Biochemist: The target is a winged helix-turn-helix domain-containing protein from Halobacteria, perhaps just one domain of it. The binder is a nanobody. Both are numbered sequentially along the chains given here.

Target sequence: MNERKSAHWMKQLDERILEYIDRDGMATPRMMARDRAFTASPSHIWERCQMLYYIRFVEPIYSDMYDLTTDGMLYLQGKIDADHRPKPTVERVLGG

Starting nanobody: EVQLVESGGGLVQAGGSLRLSCVASGITDDRKAMAWYRQPPGNERDWVATIGRKESDYADSVKGRFTVSRDNAKNTLYLQMNSLEPEDTATYYCWDHRRRIWGQGTLVTVSS

Computed backbone of the complex, before any changes:
Amino acid sequence: MNERKSAHWMKQLDERILEYIDRDGMATPRMMARDRAFTASPSHIWERCQMLYYIRFVEPIYSDMYDLTTDGMLYLQGKIDADHRPKPTVERVLGG
Amino acid sequence: EVQLVESGGGLVQAGGSLRLSCVASGITDDRKAMAWYRQPPGNERDWVATIGRKESDYADSVKGRFTVSRDNAKNTLYLQMNSLEPEDTATYYCWDHRRRIWGQGTLVTVSS
């Protein structure tokens, strides 16, 4: 049984992003967009990465290359709950 | 303990080519992403290229000229550098992201 504790605002794409980075260790939106598991554009993947960065599940390493944080790894293992973090919105992510 | 050792650097004329190698000593049982960075003299370390399990990505300044690849059986990461320019002069480092380790670097000098 998969026991991930997703937040109501999370999309299926967010799960695919976290899984990809967990598997590869780091990735750019362009790398992910080329994978057959994704149907989203690089820009759409980038937008979701910004949301995941806001809640500290990923972090940028250089430019738009992303790494999985400890919290992101624990989320994938079902050990932490995404829904008790501040919801990322355009205002919060862009306004800081 | 894992160590990364770069080699293949040297002096080359503009327009020339070099192939860098990065050999990982120690055991790795996965194909996590690895990367090349470079540090021009007197400047900060810049990203060059990343290779994951299937996909690669490049800095805009090197696209079409550089190719990253790897041979997992030899635990070796490669960087093929073609059409070298004086601006490519730098110490080149490989990076193992899973282990957060750098190699010691190999110097590439491109003369005009």

Where do they meet?

Structural biologist: On the target, the site joins helical residues Y20, D22 to D24, R30, M31 and R34, the loop G25 to T28, and strand residues around I61, Y62, M65 and D67. It mixes both charges with greasy methionines. On the nanobody, K32 and A33 in CDR1 meet the D22 to M26 stretch. In CDR2, T50 lies on M31 and M65, while D57 forms a salt bridge with R30. In CDR3, H97 sits by G25, M26 and D67, and R100 pairs with D67. All of this, poses and outcomes alike, comes from a structure prediction model; no assay has measured any of it.

Biochemist: Take A33L+R53T first, one substitution in CDR1 and one in CDR2. How does that variant fare?

Structural biologist: It is predicted to diminish binding strongly, so the template stays. A33 shares a backbone-to-backbone H-bond with the target's D24 and rests on M26. R53 reaches D24 through its own backbone, with its side chain along the like-charged R23. The model finds no reliable placement for the variant, so its new contacts can't be read. Leucine's extra size may crowd the site, but the two substitutions can't be separated.

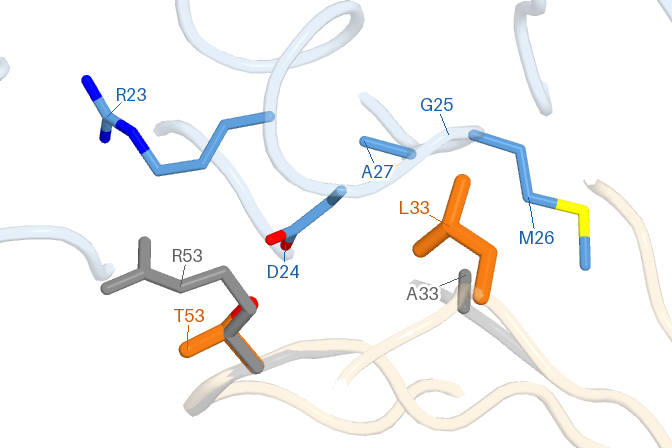
Close-up of A33L+R53T laid onto the earlier design's pose, with the old side chains gray, the new ones orange and target residues R23, D24, G25, M26 and A27 blue. These views use one predicted model apiece and draw its polar contacts as dashes; the text counts only contacts that most of the models share.

Biochemist: Next is Y58R+H97S, at the end of CDR2 and in CDR3.

Structural biologist: The modelled interface improves, and this variant becomes the template. Y58 only grazes the target's R30, whereas R58 H-bonds to it through its backbone. H97 gives up its H-bonds to D67 and the backbone of G25, yet S97 still lies against G25 and M26. Elsewhere, Y37 gains I61, while K32 loses R23 and W47 loses Y62. The smaller serine may let the surfaces fit better, though the gain can't be assigned to either substitution.

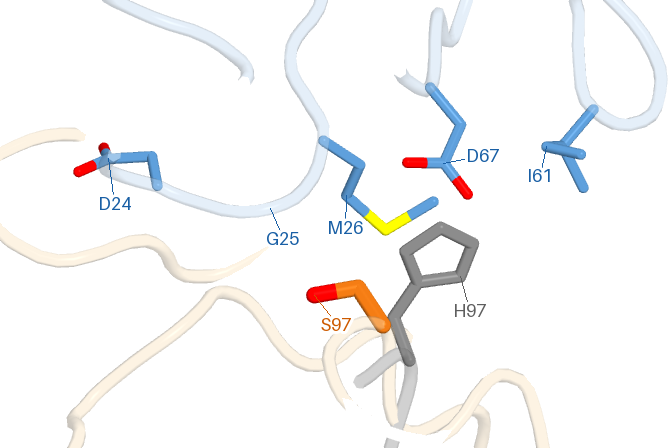
Close-up of H97S, with target residues D24, G25, M26, I61 and D67.

Biochemist: What about A33V+K54R, in CDR1 and CDR2?

Structural biologist: Predicted affinity falls sharply, and the template holds. A33 still pairs with D24 and touches M26; K54 has no lasting contact with the target. The variant's pose is too uncertain to interpret. Arginine keeps lysine's charge, so valine's added bulk is the likelier problem, but that remains a suspicion.

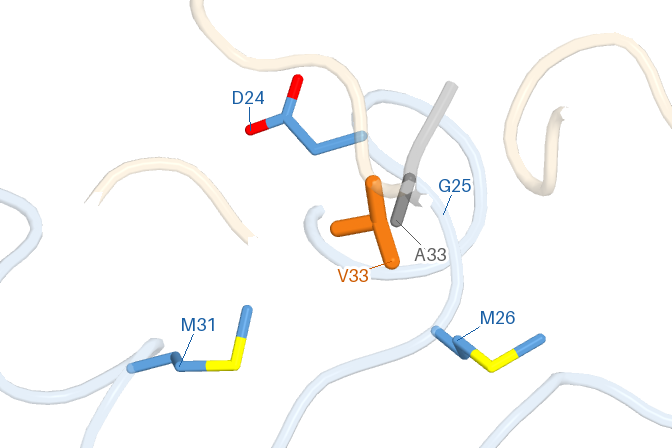
Close-up of A33V, with target residues D24, G25, M26 and M31.

Biochemist: G52V changes a single CDR2 residue. What does it do?

Structural biologist: Predicted affinity is much lower, so G52 stays. This glycine sits lightly beside the target's D24 and M31, and with valine the model no longer settles on a dependable pose. The likely reason is size: a side chain is being added where there was none.

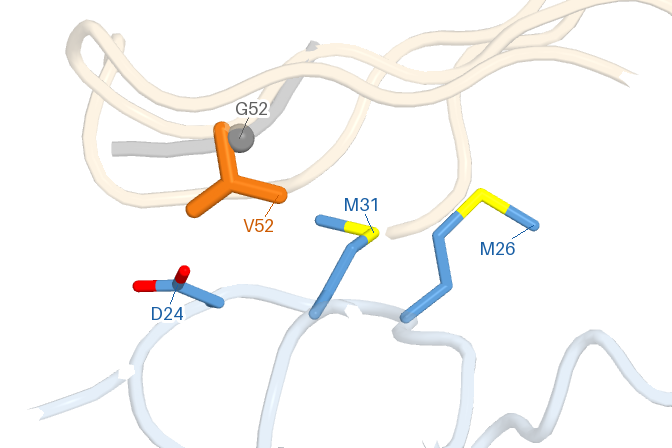
Close-up of G52V laid onto the earlier design's pose, with target residues D24, M26 and M31.

Biochemist: And D57G, also alone and also in CDR2?

Structural biologist: The modelled interface deteriorates badly, and the template is unchanged. D57 forms a salt bridge with the target's R30, H-bonds to T28 and lies against M31. Glycine has no side chain to offer any of them, and the loss of negative charge beside R30 probably matters most. No trustworthy pose emerges.

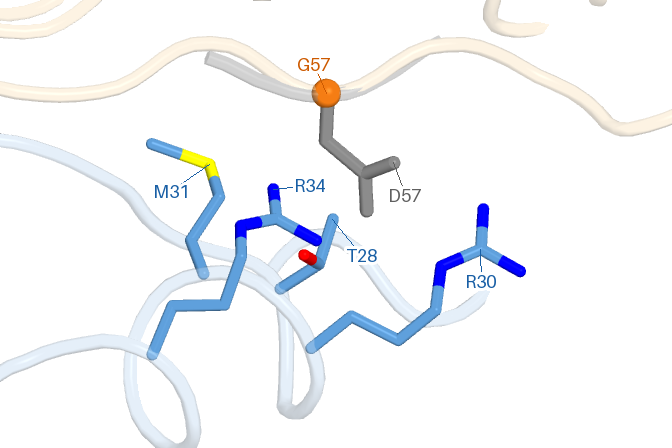
Close-up of D57G laid onto the earlier design's pose, with target residues T28, R30, M31 and R34.

Biochemist: A33I+T50D+R100I touches all three CDRs. What is the outcome?

Structural biologist: It is predicted to diminish binding by a wide margin, and it is dropped. A33 pairs with D24, T50 rests on the target's M26, M31 and M65, and R100 holds D67 in a salt bridge. The variant has no clear placement. Aspartate is a poor match for three methionines, and isoleucine can't form R100's salt bridge, but the shares of blame are unknown.

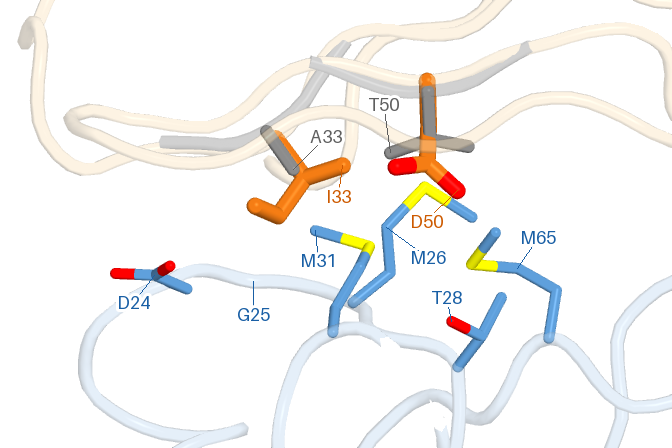
Close-up of A33I+T50D laid onto the earlier design's pose, with target residues D24, G25, M26, T28, M31 and M65.

Biochemist: A33L+R53T comes up again, now on the newer template. What happens there?

Structural biologist: Predicted affinity again drops steeply, and the template remains. In this setting, R53 also forms a salt bridge with the target's D24, besides its backbone H-bond there. Uncharged threonine can't replace that bridge, and leucine is again larger than A33. The pose is unresolved, and the pair still can't be split.

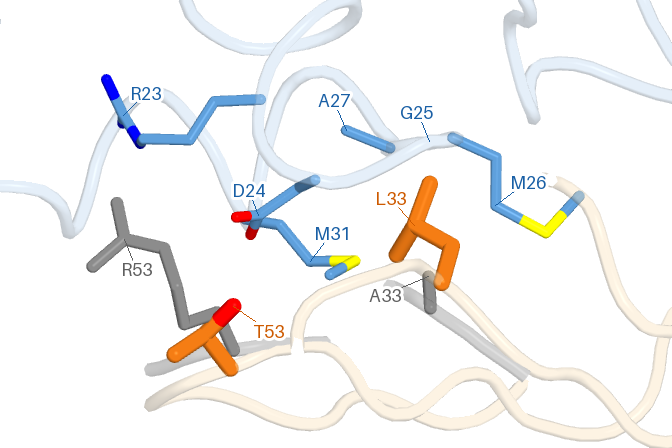
Close-up of A33L+R53T laid onto the earlier design's pose, with target residues R23, D24, G25, M26, A27 and M31.

Biochemist: Consider S56N+S97P, in CDR2 and CDR3.

Structural biologist: The modelled interface is far weaker, so neither substitution is kept. N56 preserves the backbone H-bond to the target's R34. P97 stays on M26 but leaves G25, and Y37 loses both its H-bond to the backbone of I61 and its packing there. K32 picks up R23. Those losses point the same way as the outcome, but hardly account for its size.

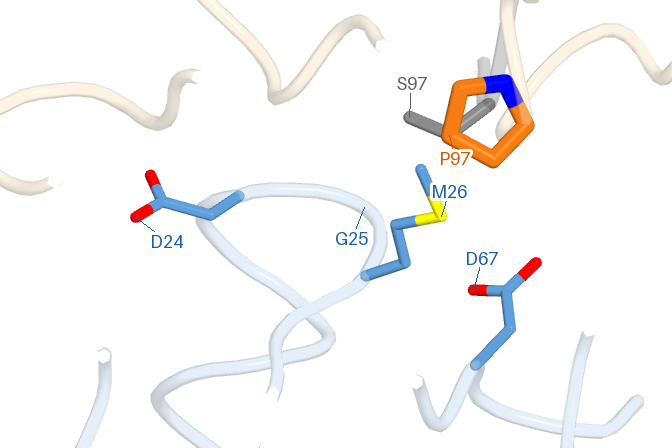
Close-up of S97P, with target residues D24, G25, M26 and D67.

Biochemist: K32H+A35H puts two histidines into CDR1. How does it do?

Structural biologist: It is predicted to diminish binding greatly, and the template stands. The K32 side chain H-bonds to the backbone of the target's D22 and lies by D24 and G25, while A35 just brushes M26. Histidine is shorter than lysine and much bulkier than alanine, so either change could hurt. With no firm pose, the contacts can't say which.

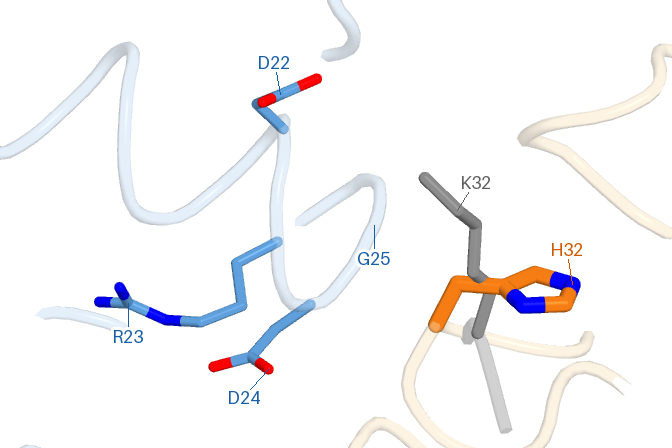
Close-up of K32H, with target residues D22, R23, D24 and G25.

Biochemist: Now R31I+K54T+R99H, one substitution in each CDR.

Structural biologist: Predicted affinity rises, and the variant is the new template. The contacts don't explain why. Residues 31 and 99 have no steady target contact before or after, T54 merely skims Y20 and D35, and K32 even loses G25. The credit belongs to the trio as a whole.

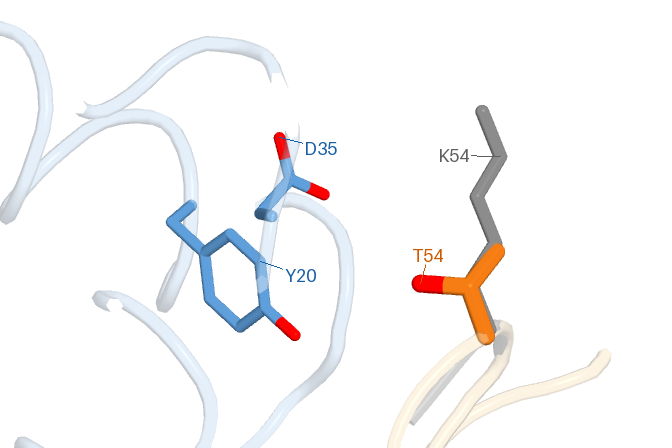
Close-up of K54T, with target residues Y20 and D35.

Biochemist: A33L+S56G+R100Q again spans the three CDRs. What is predicted?

Structural biologist: Much lower affinity, so the template is retained. A33 pairs with D24, S56 H-bonds to R34 through its backbone, and R100 both bridges D67 and H-bonds to the backbone of L68. Neutral glutamine can't make that salt bridge, which may contribute. The model gives no secure pose, and the three effects stay entangled.

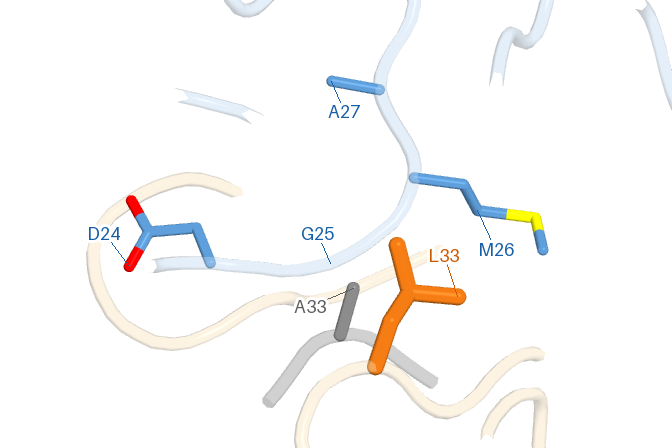
Close-up of A33L, with target residues D24, G25, M26 and A27.

Biochemist: R58E reverses a charge in CDR2. Does that matter?

Structural biologist: Predicted affinity is essentially unchanged, and the template keeps R58. E58 makes the same backbone H-bond to the target's R30, which probably explains why the side chain's charge counts for so little. The one other shift is that K63 comes near R30, a like-charged neighbor.

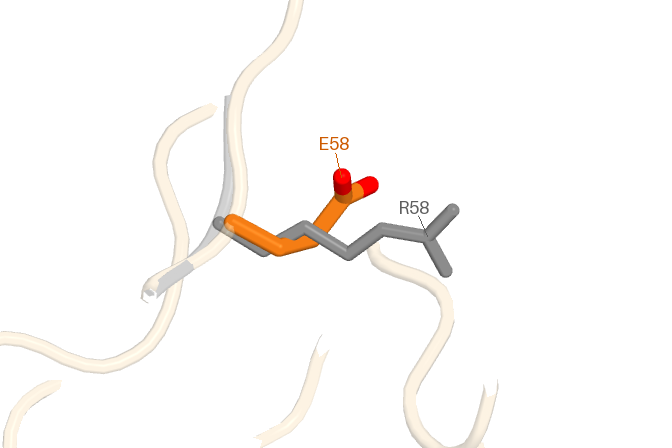
Close-up of R58E, with no target residue close enough to be drawn.

Biochemist: What of A35M+R53E, in CDR1 and CDR2?

Structural biologist: The modelled interface deteriorates severely, and the template is untouched. A35 only grazes the target's M26, while R53 lies against R23 and D24 and H-bonds to D24 through its backbone. Glutamate would set a negative charge near D24, and methionine adds bulk at 35. Either might be at fault, and the pose is too unsure to tell.

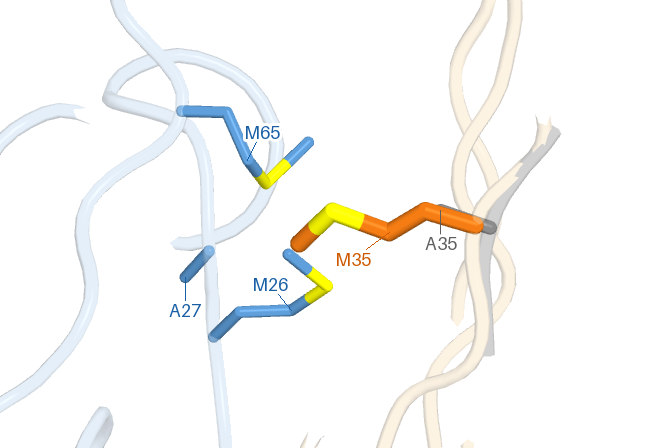
Close-up of A35M laid onto the earlier design's pose, with target residues M26, A27 and M65.

Biochemist: M34T+T54R+E55D changes one CDR1 residue and two in CDR2. Where does it land?

Structural biologist: Predicted affinity is lower, clearly though not drastically, so it isn't adopted. R54 gains salt bridges with the target's D24 and D35 but also sits near R23. D55 keeps a salt bridge with R34 yet, being shorter, loses the packing on M31 and R34. Residue 34 touches nothing steadily either way. A33 and R53 both lose their backbone H-bonds to D24, and the new charge pairs apparently don't compensate.

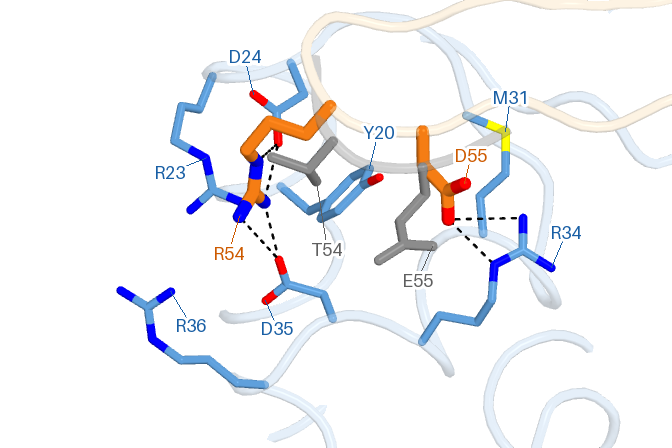
Close-up of T54R+E55D, with target residues Y20, R23, D24, M31, R34, D35 and R36.

Biochemist: R100L stands alone in CDR3. What follows?

Structural biologist: It is predicted to diminish binding, a plain loss, and R100 stays. The arginine's salt bridge with D67 and its H-bond to the backbone of L68 both vanish, and L100 only skims D67. T50 also loses M26, and W95 loses I61. A greasy side chain can't answer the target's acid, which fits the result.

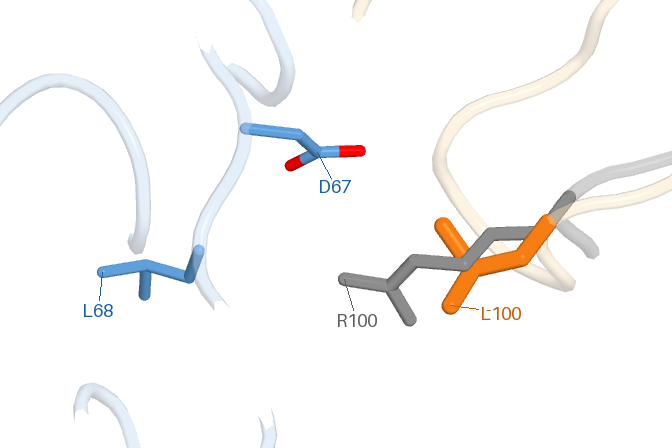
Close-up of R100L, with target residues D67 and L68.

Biochemist: And T50I, a lone substitution in CDR2?

Structural biologist: The modelled interface improves, and I50 enters the template. It rests on the same three target methionines, M26, M31 and M65, as T50 did, but offers them a larger, greasier surface, the likely source of the gain. Nearby, D46 gains an H-bond to S63 and W47 one to D64, while A33 loses M26.

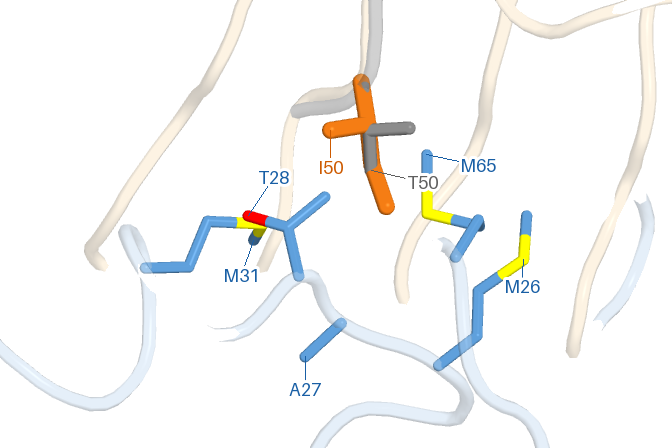
Close-up of T50I, with target residues M26, A27, T28, M31 and M65.

Biochemist: D57G returns on this template. What is its effect now?

Structural biologist: Predicted affinity falls heavily once more, and D57 remains. The aspartate has the same partners as before: the salt bridge with R30, the H-bond to T28 and the packing on M31. Removing its charge is again the simplest explanation, and again no reliable pose appears.

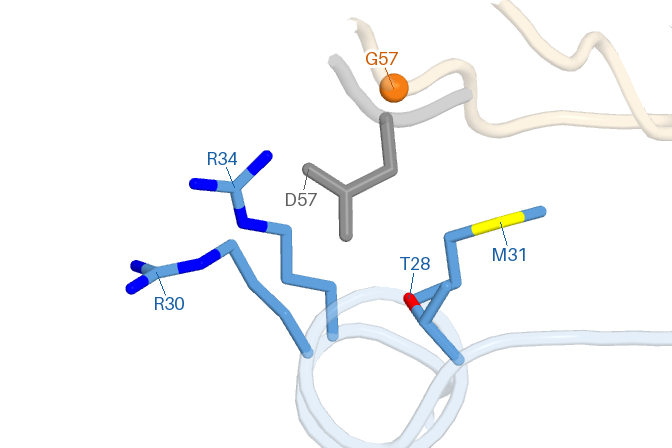
Close-up of D57G, with target residues T28, R30, M31 and R34.

Biochemist: Last, I50V+D57N+S97L, two in CDR2 and one in CDR3.

Structural biologist: It is predicted to diminish binding strongly, and the template stands. I50 covers the three methionines, D57 bridges R30, and S97 lies against G25. Asparagine is close to aspartate in size but has no charge for R30, a plausible weakness. Valine's smaller surface and leucine's bulk may matter too, and the unclear pose leaves them unsorted.

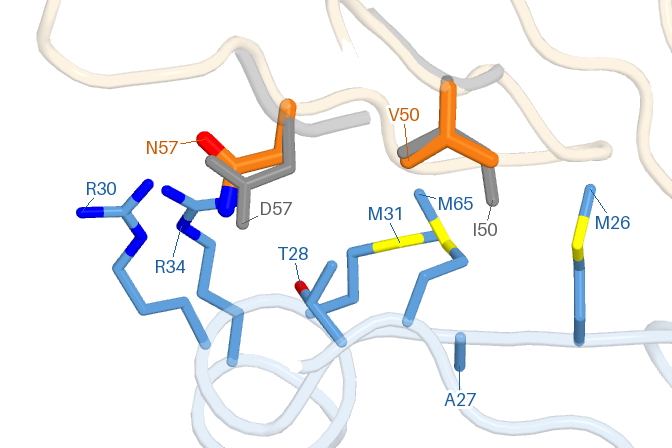
Close-up of I50V+D57N laid onto the earlier design's pose, with target residues M26, A27, T28, R30, M31, R34 and M65.

Biochemist: So which design finishes best?

Structural biologist: The T50I variant, which also carries R31I, K54T, Y58R, H97S and R99H. Its predicted affinity is far higher than the starting design's, and its modelled pose is confident.

Final nanobody: EVQLVESGGGLVQAGGSLRLSCVASGITDDIKAMAWYRQPPGNERDWVAIIGRTESDRADSVKGRFTVSRDNAKNTLYLQMNSLEPEDTATYYCWDSRHRIWGQGTLVTVSS

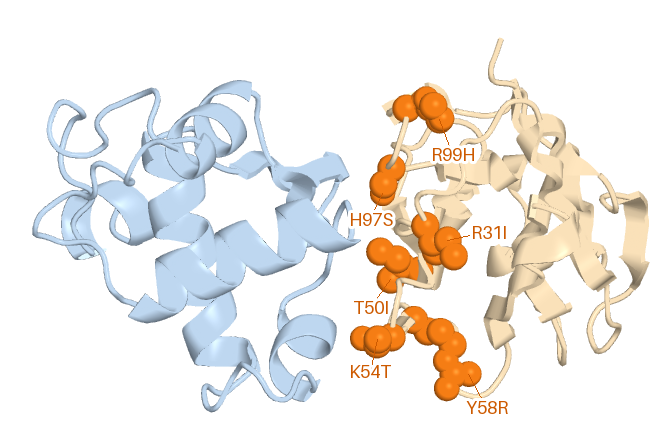
The whole final complex, with the target pale blue, the binder pale orange and the side chains that differ from the start shown as orange spheres.

Biochemist: What does this target want from a binder?

Structural biologist: The predictions favor matching each patch in kind. An acid at 57 answers R30: glycine alone fails there twice, and asparagine falls in company. Arginine at 100 answers D67, since leucine alone is worse, and isoleucine and glutamine sit in losing combinations. Position 50 wants a greasy side chain of good size over M26, M31 and M65.

Biochemist: And where should bulk be avoided?

Structural biologist: At 52, where valine alone is costly. Alanine looks best at 33, beside D24 and M26; valine, leucine and isoleucine all lose there, though always alongside other changes. With the same doubt, keep 35 and 97 small, and keep lysine at 32 and arginine at 53. Position 58 is forgiving, with arginine and glutamate about equal, because its backbone makes the contact. The gain from changing 31, 54 and 99 together is real in the model but unexplained. Above all, the predictions warn against losing the charges that face R30 and D67, or crowding the surface around D24 and M26.